Q: The target is a Mut7-C RNAse domain-containing protein from Bdellovibrio, with this sequence: MNEKHTFLVDENLLGLVRWLRMMGFDAASFKALSDDELLKIAYHQKRILLTKDRLFFARMPENLGYLVQSEEPEDQLVEVLKHYRIMPDENALSRCFKCNTPIEEIDRDKVKDKVDAKTFSIYQSFFWCPHCQKVYWEGSHFSKMQNKVEEVRKACKFDE

The starting binder is a nanobody, with this sequence: DVQLVESGGGLVQAGGSLRLSCAASGFTISSALMYWGRQAPGKGREWVSGIFGDDGYTAYASSVKGRFTISRDNAKNTLYLQMNNLKPEDTALYYCVKLDLEEAGDSDQGRVYRYWGQGTQVTVSS

The predicted pose of the binder on its target:
């Protein structure tokens, strides 16, 4: 589902990158790529190229990318999802929004030294980003993020 | 170790042809992001042509479209640029580029590493 839609996001849309990753999409962004390099990477990796640059968009091959109109990242996310008819699904919160690495479930035995004793005693299921080596669990922060995901999902459904 | 060795440049009269080669080692070109660039004296670097994906999709700068053809030989790990109907404005140092993309751990943006060799000079006389 989300793995079938991957993105390459121009530098002028970094807020959107984080939202796409939060929704579970593979969204790449790189510093100091030229327009021609962006086009080649997007085509080679089969990524949807997202930009706010009108002149750059005018040069793109048909159907390679999308010119984002909205100014606010959450509005940009809904705009993109509606354009491609992508519904957010159960893959939300499955990626590290900072480094784009899929998060993985980790054995409770391996997190004993990575979280405080109270957290370890309360929660049975733990997840981590193997690249950042950060541990996550389903506490109140996770619940707030889930609510944001549902708000986006409702925004997309309503316009169906 | 990534190494790129360009060859095939030289002096040619306008209307002539040259074929450039880029021998690659330390990686497999069939899965790499590679392109040809050039730099004319006193000017910035210009992207010329790239070949993408294992299906061999190609792209060209408008200034060379219809005259230049990019190709690769995966068995020889070599990238080629066939240049026909050469013009004096094609005079430049030509180089092949490998892009290496690395996702950064603590950053929203990954890093881009570019590898190229010394290049091969193409000079087109009028």
């Amino acid at each position: 589902m989300n793995e079938k839609h991957t993105f390459l996001v121009d530098e002028n849309l970094l807020g959107l990158v984080r939202w796409l990753r939060m929704m579970g999409f593979d969204a790449a962004s790189f510093k100091a790529l030229s327009d021609d390099e962006l086009l080649k990477i997007a085509y080679h990796q089969k990524r949807i190229l997202l930009t706010k640059d009108r002149l750059f968009f005018a040069r793109m091959p048909e159907n390679l990318g999308y010119l984002v109109q909205s100014e606010e990242p959450e509005d940009q996310l809904v705009e993109v999802l509606k354009h491609y008819r992508i519904m957010p699904d159960e893959n939300a919160l499955s990626r590290c929004f900072k480094c784009n690495t899929p998060i993985e479930e980790i054995d409770r035995d391996k997190v004993k030294d990575k979280v405080d004793a109270k957290t370890f005693s309360i929660y049975q299921s733990f997840f981590w980003c193997p690249h950042c080596q950060k541990v996550y669990w389903e506490g109140s922060h996770f619940s707030k993020m889930q609510n944001k995901v549902e708000e986006v999902r409702k925004a997309c459904k309503f316009d169906e | 170790d990534v190494q790129l060795v360009e060859s095939g440049g030289g002096l040619v009269q306008a209307g002539g042809s040259l074929r450039l080669s880029c021998a690659a080692s330390g990686f497999t070109i069939s899965s790499a992001l590679m392109y040809w660039g050039r730099q004319a004296p006193g000017k910035g670097r210009e992207w010329v042509s790239g070949i993408f994906g294992d299906d061999g999709y190609t792209a060209y700068a408008s200034s060379v479209k219809g005259r230049f053809t990019i190709s690769r030989d995966n068995a020889k790990n070599t990238l080629y640029l066939q240049m026909n109907n050469l013009k004096p404005e094609d005079t430049a140092l030509y180089y092949c580029v490998k892009l290496d993309l690395e996702e950064a751990g603590d950053s929203d943006q990954g890093r881009v590493y570019r590898y190229w060799g010394q290049g091969t000079q193409v000079t087109v006389s009028s």

Where do they meet?

A: The nanobody's CDR1 and CDR2 loops and framework W47 face a target helix bearing E37, K40, I41, Y43 and H44. CDR3 touches that helix too, runs along target S29 to L33, and reaches target R18, R21, K98 and H131. Numbering is sequential along each chain and follows no antibody scheme. All structures and binding effects here are computed, not measured.

Q: Each step mutates the reference, the best design so far. How do G50P and L99G rate as a change to the starting binder?

A: Very harmful to binding, the prediction says. G50 in CDR2 has no stable contact with the target, while L99 in CDR3 rests against target E37. The variant cannot be placed reliably on the target. Proline may strain the backbone, and glycine may remove useful packing, but the two effects cannot be separated.

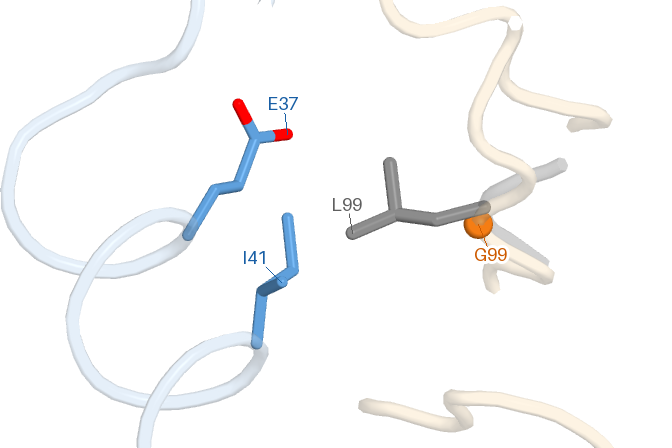
L99G overlaid on the reference pose, with the old side chain in gray, the new residue in orange, and target E37 and I41 in blue. Throughout, dashed lines are the polar contacts of just the one model drawn; the description keeps to bonds found in a majority of the models.

Q: With F52Y and Q109Y, does the binder become less sticky toward the target?

A: No, it is predicted to become stickier. In CDR2, Y52 lies against target K40 and H44, as phenylalanine does. In CDR3, Y109 keeps glutamine's packing with target L14, S29, F30 and K31. It trades a hydrogen bond to target S29 for one to the backbone of target E11, which it also leans on. Elsewhere, binder G110 loses its backbone bond with target K31, binder A104 meets target H131, and binder E103 gains a salt bridge to target R47 while nearing the like-charged D26. The reach of Y109 plausibly helps, though neither mutation is tested alone. Both enter the reference.

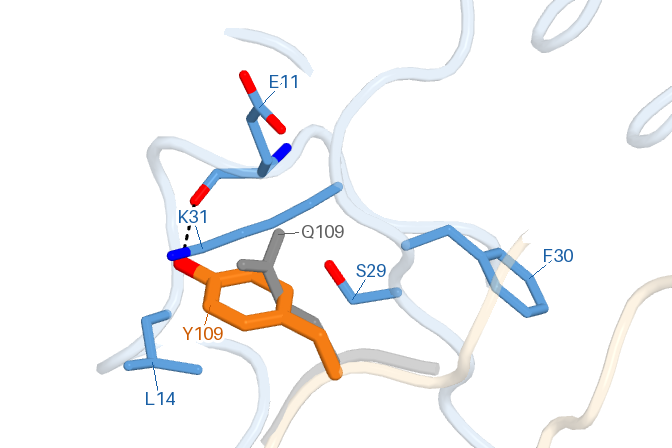
Q109Y with target E11, L14, S29, F30 and K31.

Q: Does a variant with Y57F and L101N lose or gain affinity relative to that reference?

A: It loses a great deal of predicted affinity. In the reference, Y57 in CDR2 sits against target Y43, and L101 in CDR3 against target F30 and I41. The mutations remove a hydroxyl from the first and make the second polar. No dependable model of the complex emerges, so contacts cannot show which matters.

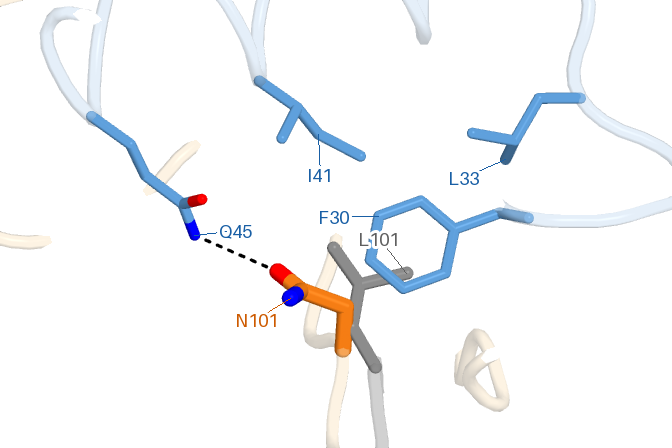
L101N with target F30, L33, I41 and Q45.

Q: What is the net effect on binding of D55H and R111I?

A: A large net loss in computed binding. D55 in CDR2 only grazes target H44, and R111 in CDR3 only grazes target F30, yet the variant finds no convincing placement. Such faint contacts do not explain the loss.

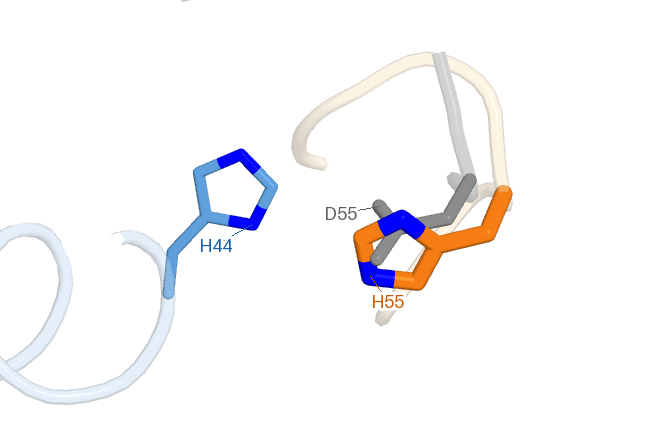
D55H overlaid on the reference pose, beside target H44.

Q: How do Y35K and D55S rate?

A: Very harmful, by prediction. Y35 in CDR1 packs against target E37 and hydrogen-bonds to it, while binder D55 brushes target H44. Lysine might seem a natural partner for glutamate, but the variant has no trustworthy bound structure. Losing the ring's packing could be responsible, as could losing the aspartate.

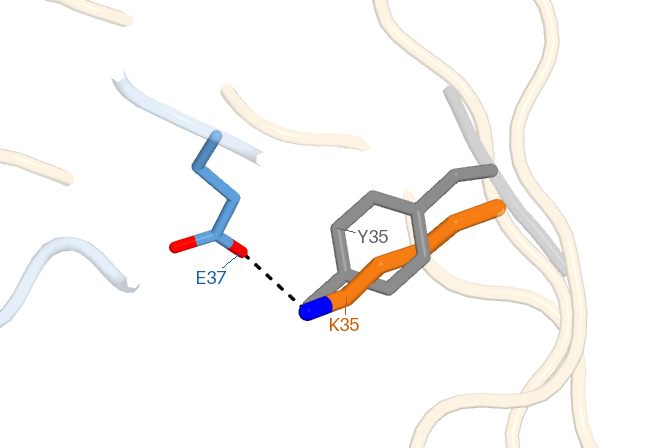
Y35K beside target E37.

Q: With L99M, G105P and R114Y, does the binder become less sticky?

A: No, it is modelled as stickier. All three lie in CDR3. Position 99, which in this reference touches target L33, now fits against target E37 and I41. P105 rests on target H131, which glycine hardly reaches. Y114 hydrogen-bonds to target E37, replacing arginine's salt bridge there and its bond to the backbone of target A32.

CDR1 adjusts too: binder Y35 leaves target E37 for K40, binder L33 meets target I41, and the backbone of binder S31 bonds to target H44. Binder W47 loses contact with target D36. Flexible methionine may fit the helix better while proline steadies the loop, but the credit belongs to the set, and all three are carried forward.

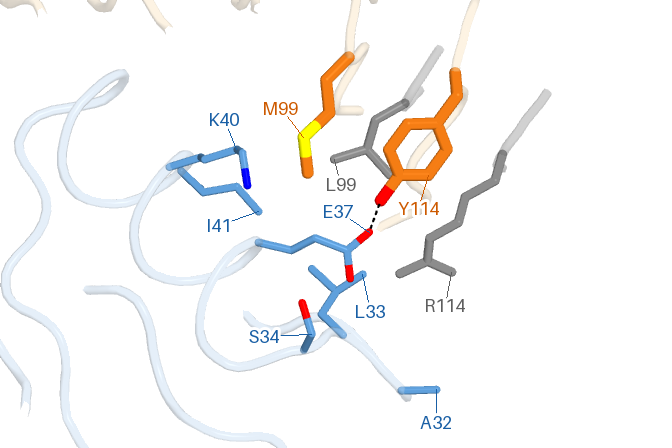
L99M and R114Y with target A32, L33, E37, K40 and I41.

Q: Do Y52I and Y57H bring a loss or a gain in affinity?

A: A large predicted loss. Binder Y52 spans target K40, Y43 and H44, whereas isoleucine no longer reaches H44. Binder H57 keeps the packing against target Y43 and even adds a hydrogen bond to it, while binder L101 loses touch with target Q45. This suggests that broad rings covering the helix are worth more than an added hydrogen bond.

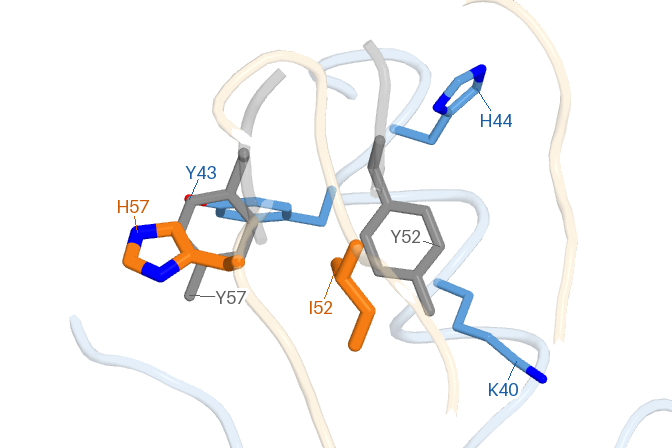
Y52I and Y57H with target K40, Y43 and H44.

Q: What is the net effect of M99L, D100E and P105G?

A: A large net loss in expected binding. Two of these undo earlier mutations, removing the methionine against target E37 and I41 and the proline against target H131. D100 in CDR3 has no lasting target contact, though lengthening it could disturb the loop. With no reliable complex for the variant, the cause stays open.

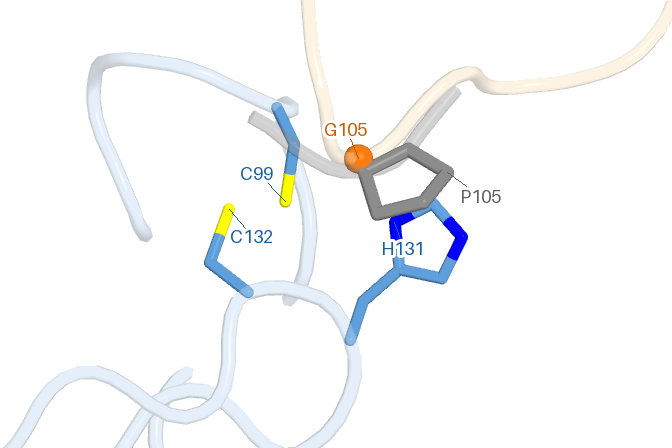
P105G with target C99, H131 and C132.

Q: How does P105G rate when paired with D55G?

A: Harmful to predicted binding. Binder G105 makes a backbone hydrogen bond to target H131 in place of proline's packing, and binder G55 gives up a faint contact with target K46. Binder E103 also loses its hold on target N100, and binder D108 its backbone bond with target K98. That fits the idea that proline organizes its neighbours, although D55G may contribute.

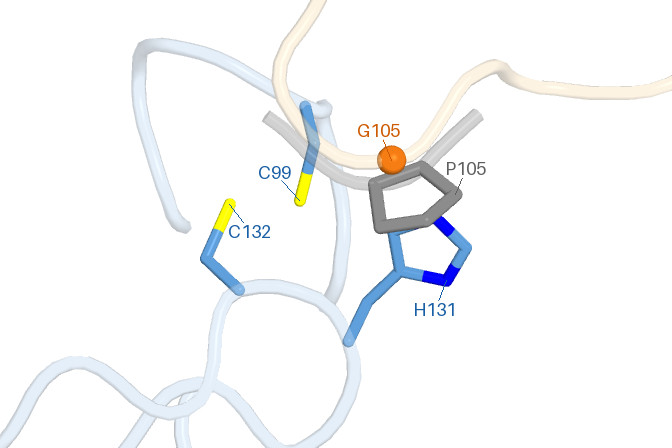
P105G beside target C99, H131 and C132.

Q: With A32L and M99D, does the binder become less sticky?

A: Yes, far less sticky in the prediction. A32 in CDR1 just skims target H44, and binder M99 lies against target E37 and I41. The variant has no credible bound arrangement. Aspartate would put a negative charge near target E37 and remove nonpolar packing, and leucine may be too bulky for its spot.

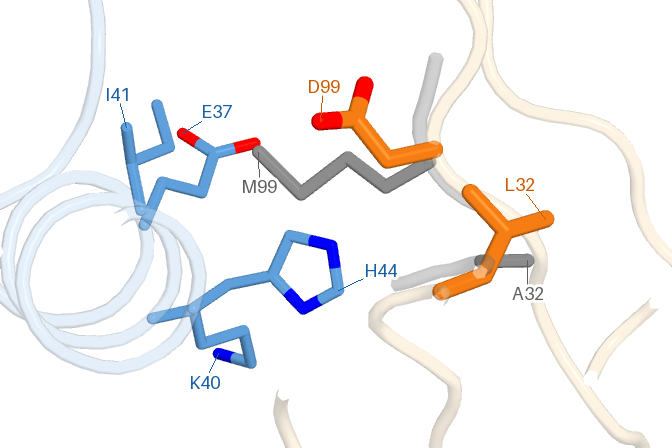
M99D and A32L overlaid on the reference pose, with target E37, K40, I41 and H44.

Q: Does the variant with L101N, E103D and D106E lose or gain affinity?

A: Neither, as predicted affinity stays about level. In CDR3, N101 keeps contact with target F30, loses I41 and hydrogen-bonds to Q45. The shorter D103 gives up a hydrogen bond to target N100 but escapes the like charge of target D26. Binder E106 settles against target C132, which aspartate scarcely touches. Gains and losses may cancel, and the reference stays unchanged. Since N101 is tolerated here, its earlier failure may reflect Y57F or the different surrounding sequence.

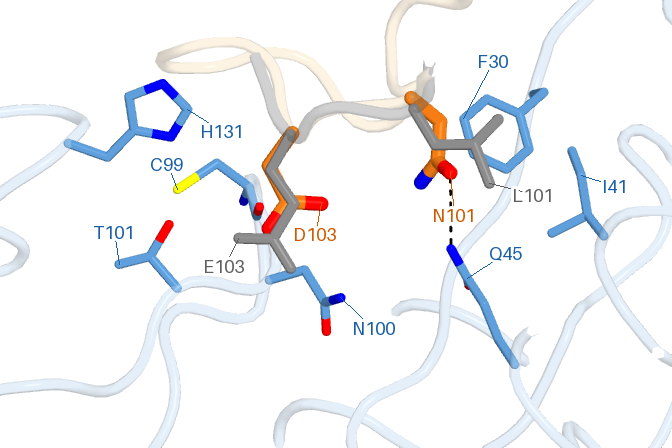
E103D and L101N with target F30, I41, Q45, N100 and H131.

Q: What is the net effect of L33R, Y52W and P105A?

A: A large net loss in modelled binding. Binder L33 in CDR1 nestles among target K40, I41 and H44, binder Y52 covers the same helix, and binder P105 meets target H131. The variant cannot be positioned with confidence. Arginine near target K40 may be repelled, tryptophan may crowd the helix, and alanine may loosen CDR3.

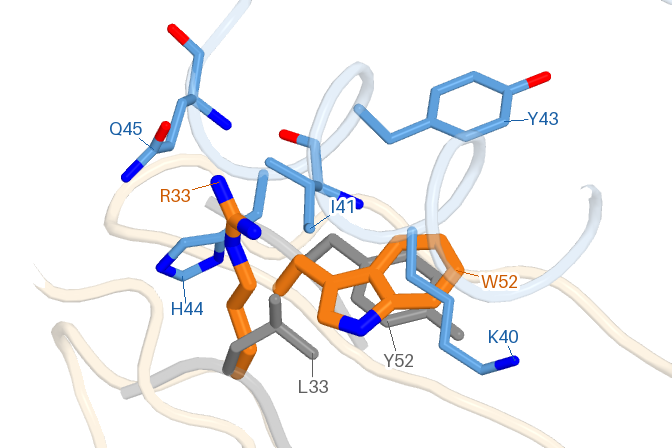
L33R and Y52W overlaid on the reference pose, with target K40, I41, Y43, H44 and Q45.

Q: How do L101T and E102S rate?

A: Beneficial, according to the prediction. Binder T101 retains leucine's packing against target F30 and I41 and turns the contact with target Q45 into a hydrogen bond. Threonine's methyl and hydroxyl seem to suit this partly polar patch, where asparagine makes the bond but misses I41. Binder position 102 only brushes target F30 before and after, though removing its charge could also matter. Both mutations join the reference.

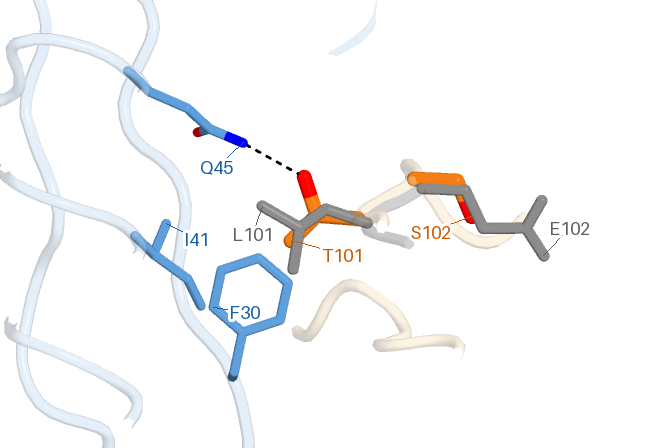
L101T and E102S with target F30, I41 and Q45.

Q: With Y57E, D108T and G110D, does the binder become less sticky?

A: Yes, it is expected to be much less sticky. D108 in CDR3 forms salt bridges with target R18 and K98 and packs against target L14 and K98. Threonine keeps the backbone bonds and hydrogen-bonds to R18, but loses those bridges and that packing. Binder D110 gains a salt bridge to target R21 and contact with A28 and F30, while binder E57 stays against target Y43 and adds a hydrogen bond. Binder Y109 loses its bond to target E11. The new contacts apparently cannot make up for what is removed, though no single mutation can be blamed.

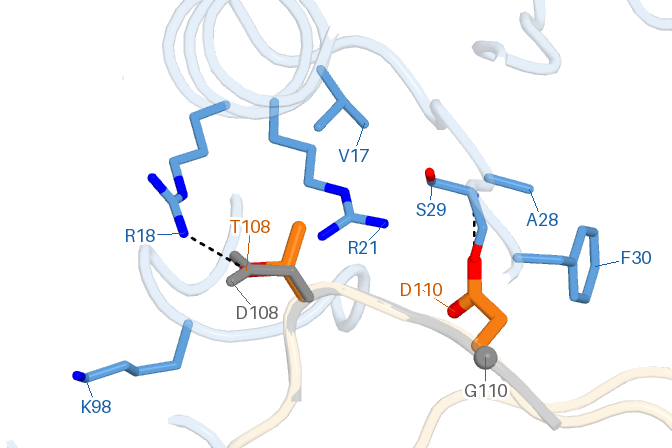
D108T and G110D with target R18, R21, A28, S29, F30 and K98.

Q: Do Y52F and Y114E lose or gain affinity?

A: They lose a lot of computed affinity. Binder F52 keeps contact with target K40 but not H44. Binder E114 loses tyrosine's hydrogen bond to target E37 and finds no steady partner. Binder M99 also comes away from E37, although binder D55 gains a bond to target Y43. Repulsion between the glutamates is a reasonable inference, since both arginine and tyrosine at 114 engage E37, and F52 does reach H44 in the starting design.

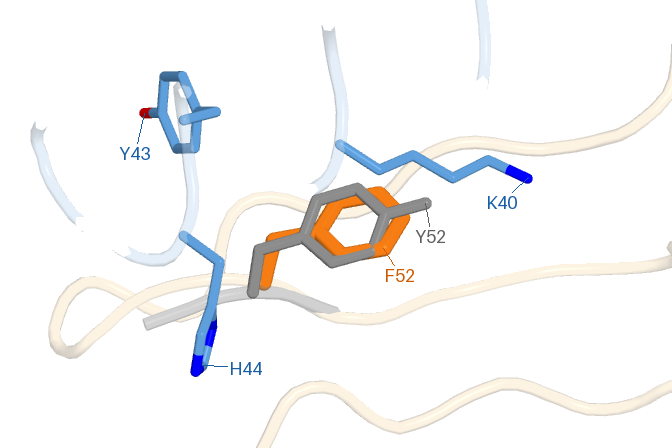
Y52F with target K40, Y43 and H44.

Q: Which design comes out best overall?

A: The one carrying F52Y, L99M, L101T, E102S, G105P, Q109Y and R114Y. It is predicted to bind far better than the start, with a confidently modelled interface. Its sequence is: DVQLVESGGGLVQAGGSLRLSCAASGFTISSALMYWGRQAPGKGREWVSGIYGDDGYTAYASSVKGRFTISRDNAKNTLYLQMNNLKPEDTALYYCVKMDTSEAPDSDYGRVYYYWGQGTQVTVSS

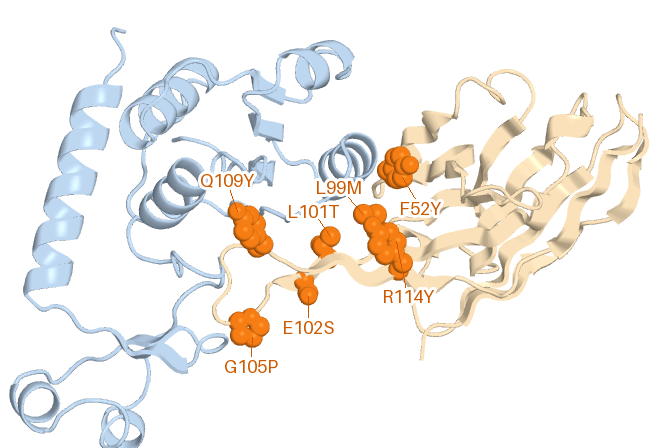
The whole final complex, with the target in pale blue, the binder in pale orange, and side chains that differ from the start as orange spheres.

Q: What does this target want from a binder?

A: Along the target helix from E37 to Q45, the predictions favor uncharged binder side chains that pack well: tyrosines at 35, 52 and 57, leucine at 33, tryptophan at 47 and methionine at 99. They favor threonine at binder 101, where target F30 and I41 meet Q45, and a hydrogen-bond donor such as tyrosine at binder 114, facing target E37.

Elsewhere in CDR3, they favor proline at 105 against target H131, aspartate at 108 between target R18 and K98, tyrosine at 109 reaching target E11, glycine at 110 pairing with the backbone of target S29, and valine at 112 against target F30 and L33.

They disfavor acidic residues at binder 99 and 114, positive ones at 33 and 35, isoleucine or tryptophan at 52, and glycine at 99 or 105. Every variant replacing binder D55 or Y57 also fares worse, even when it adds a hydrogen bond. Because the mutations come in groups, each of these single-position preferences remains an inference.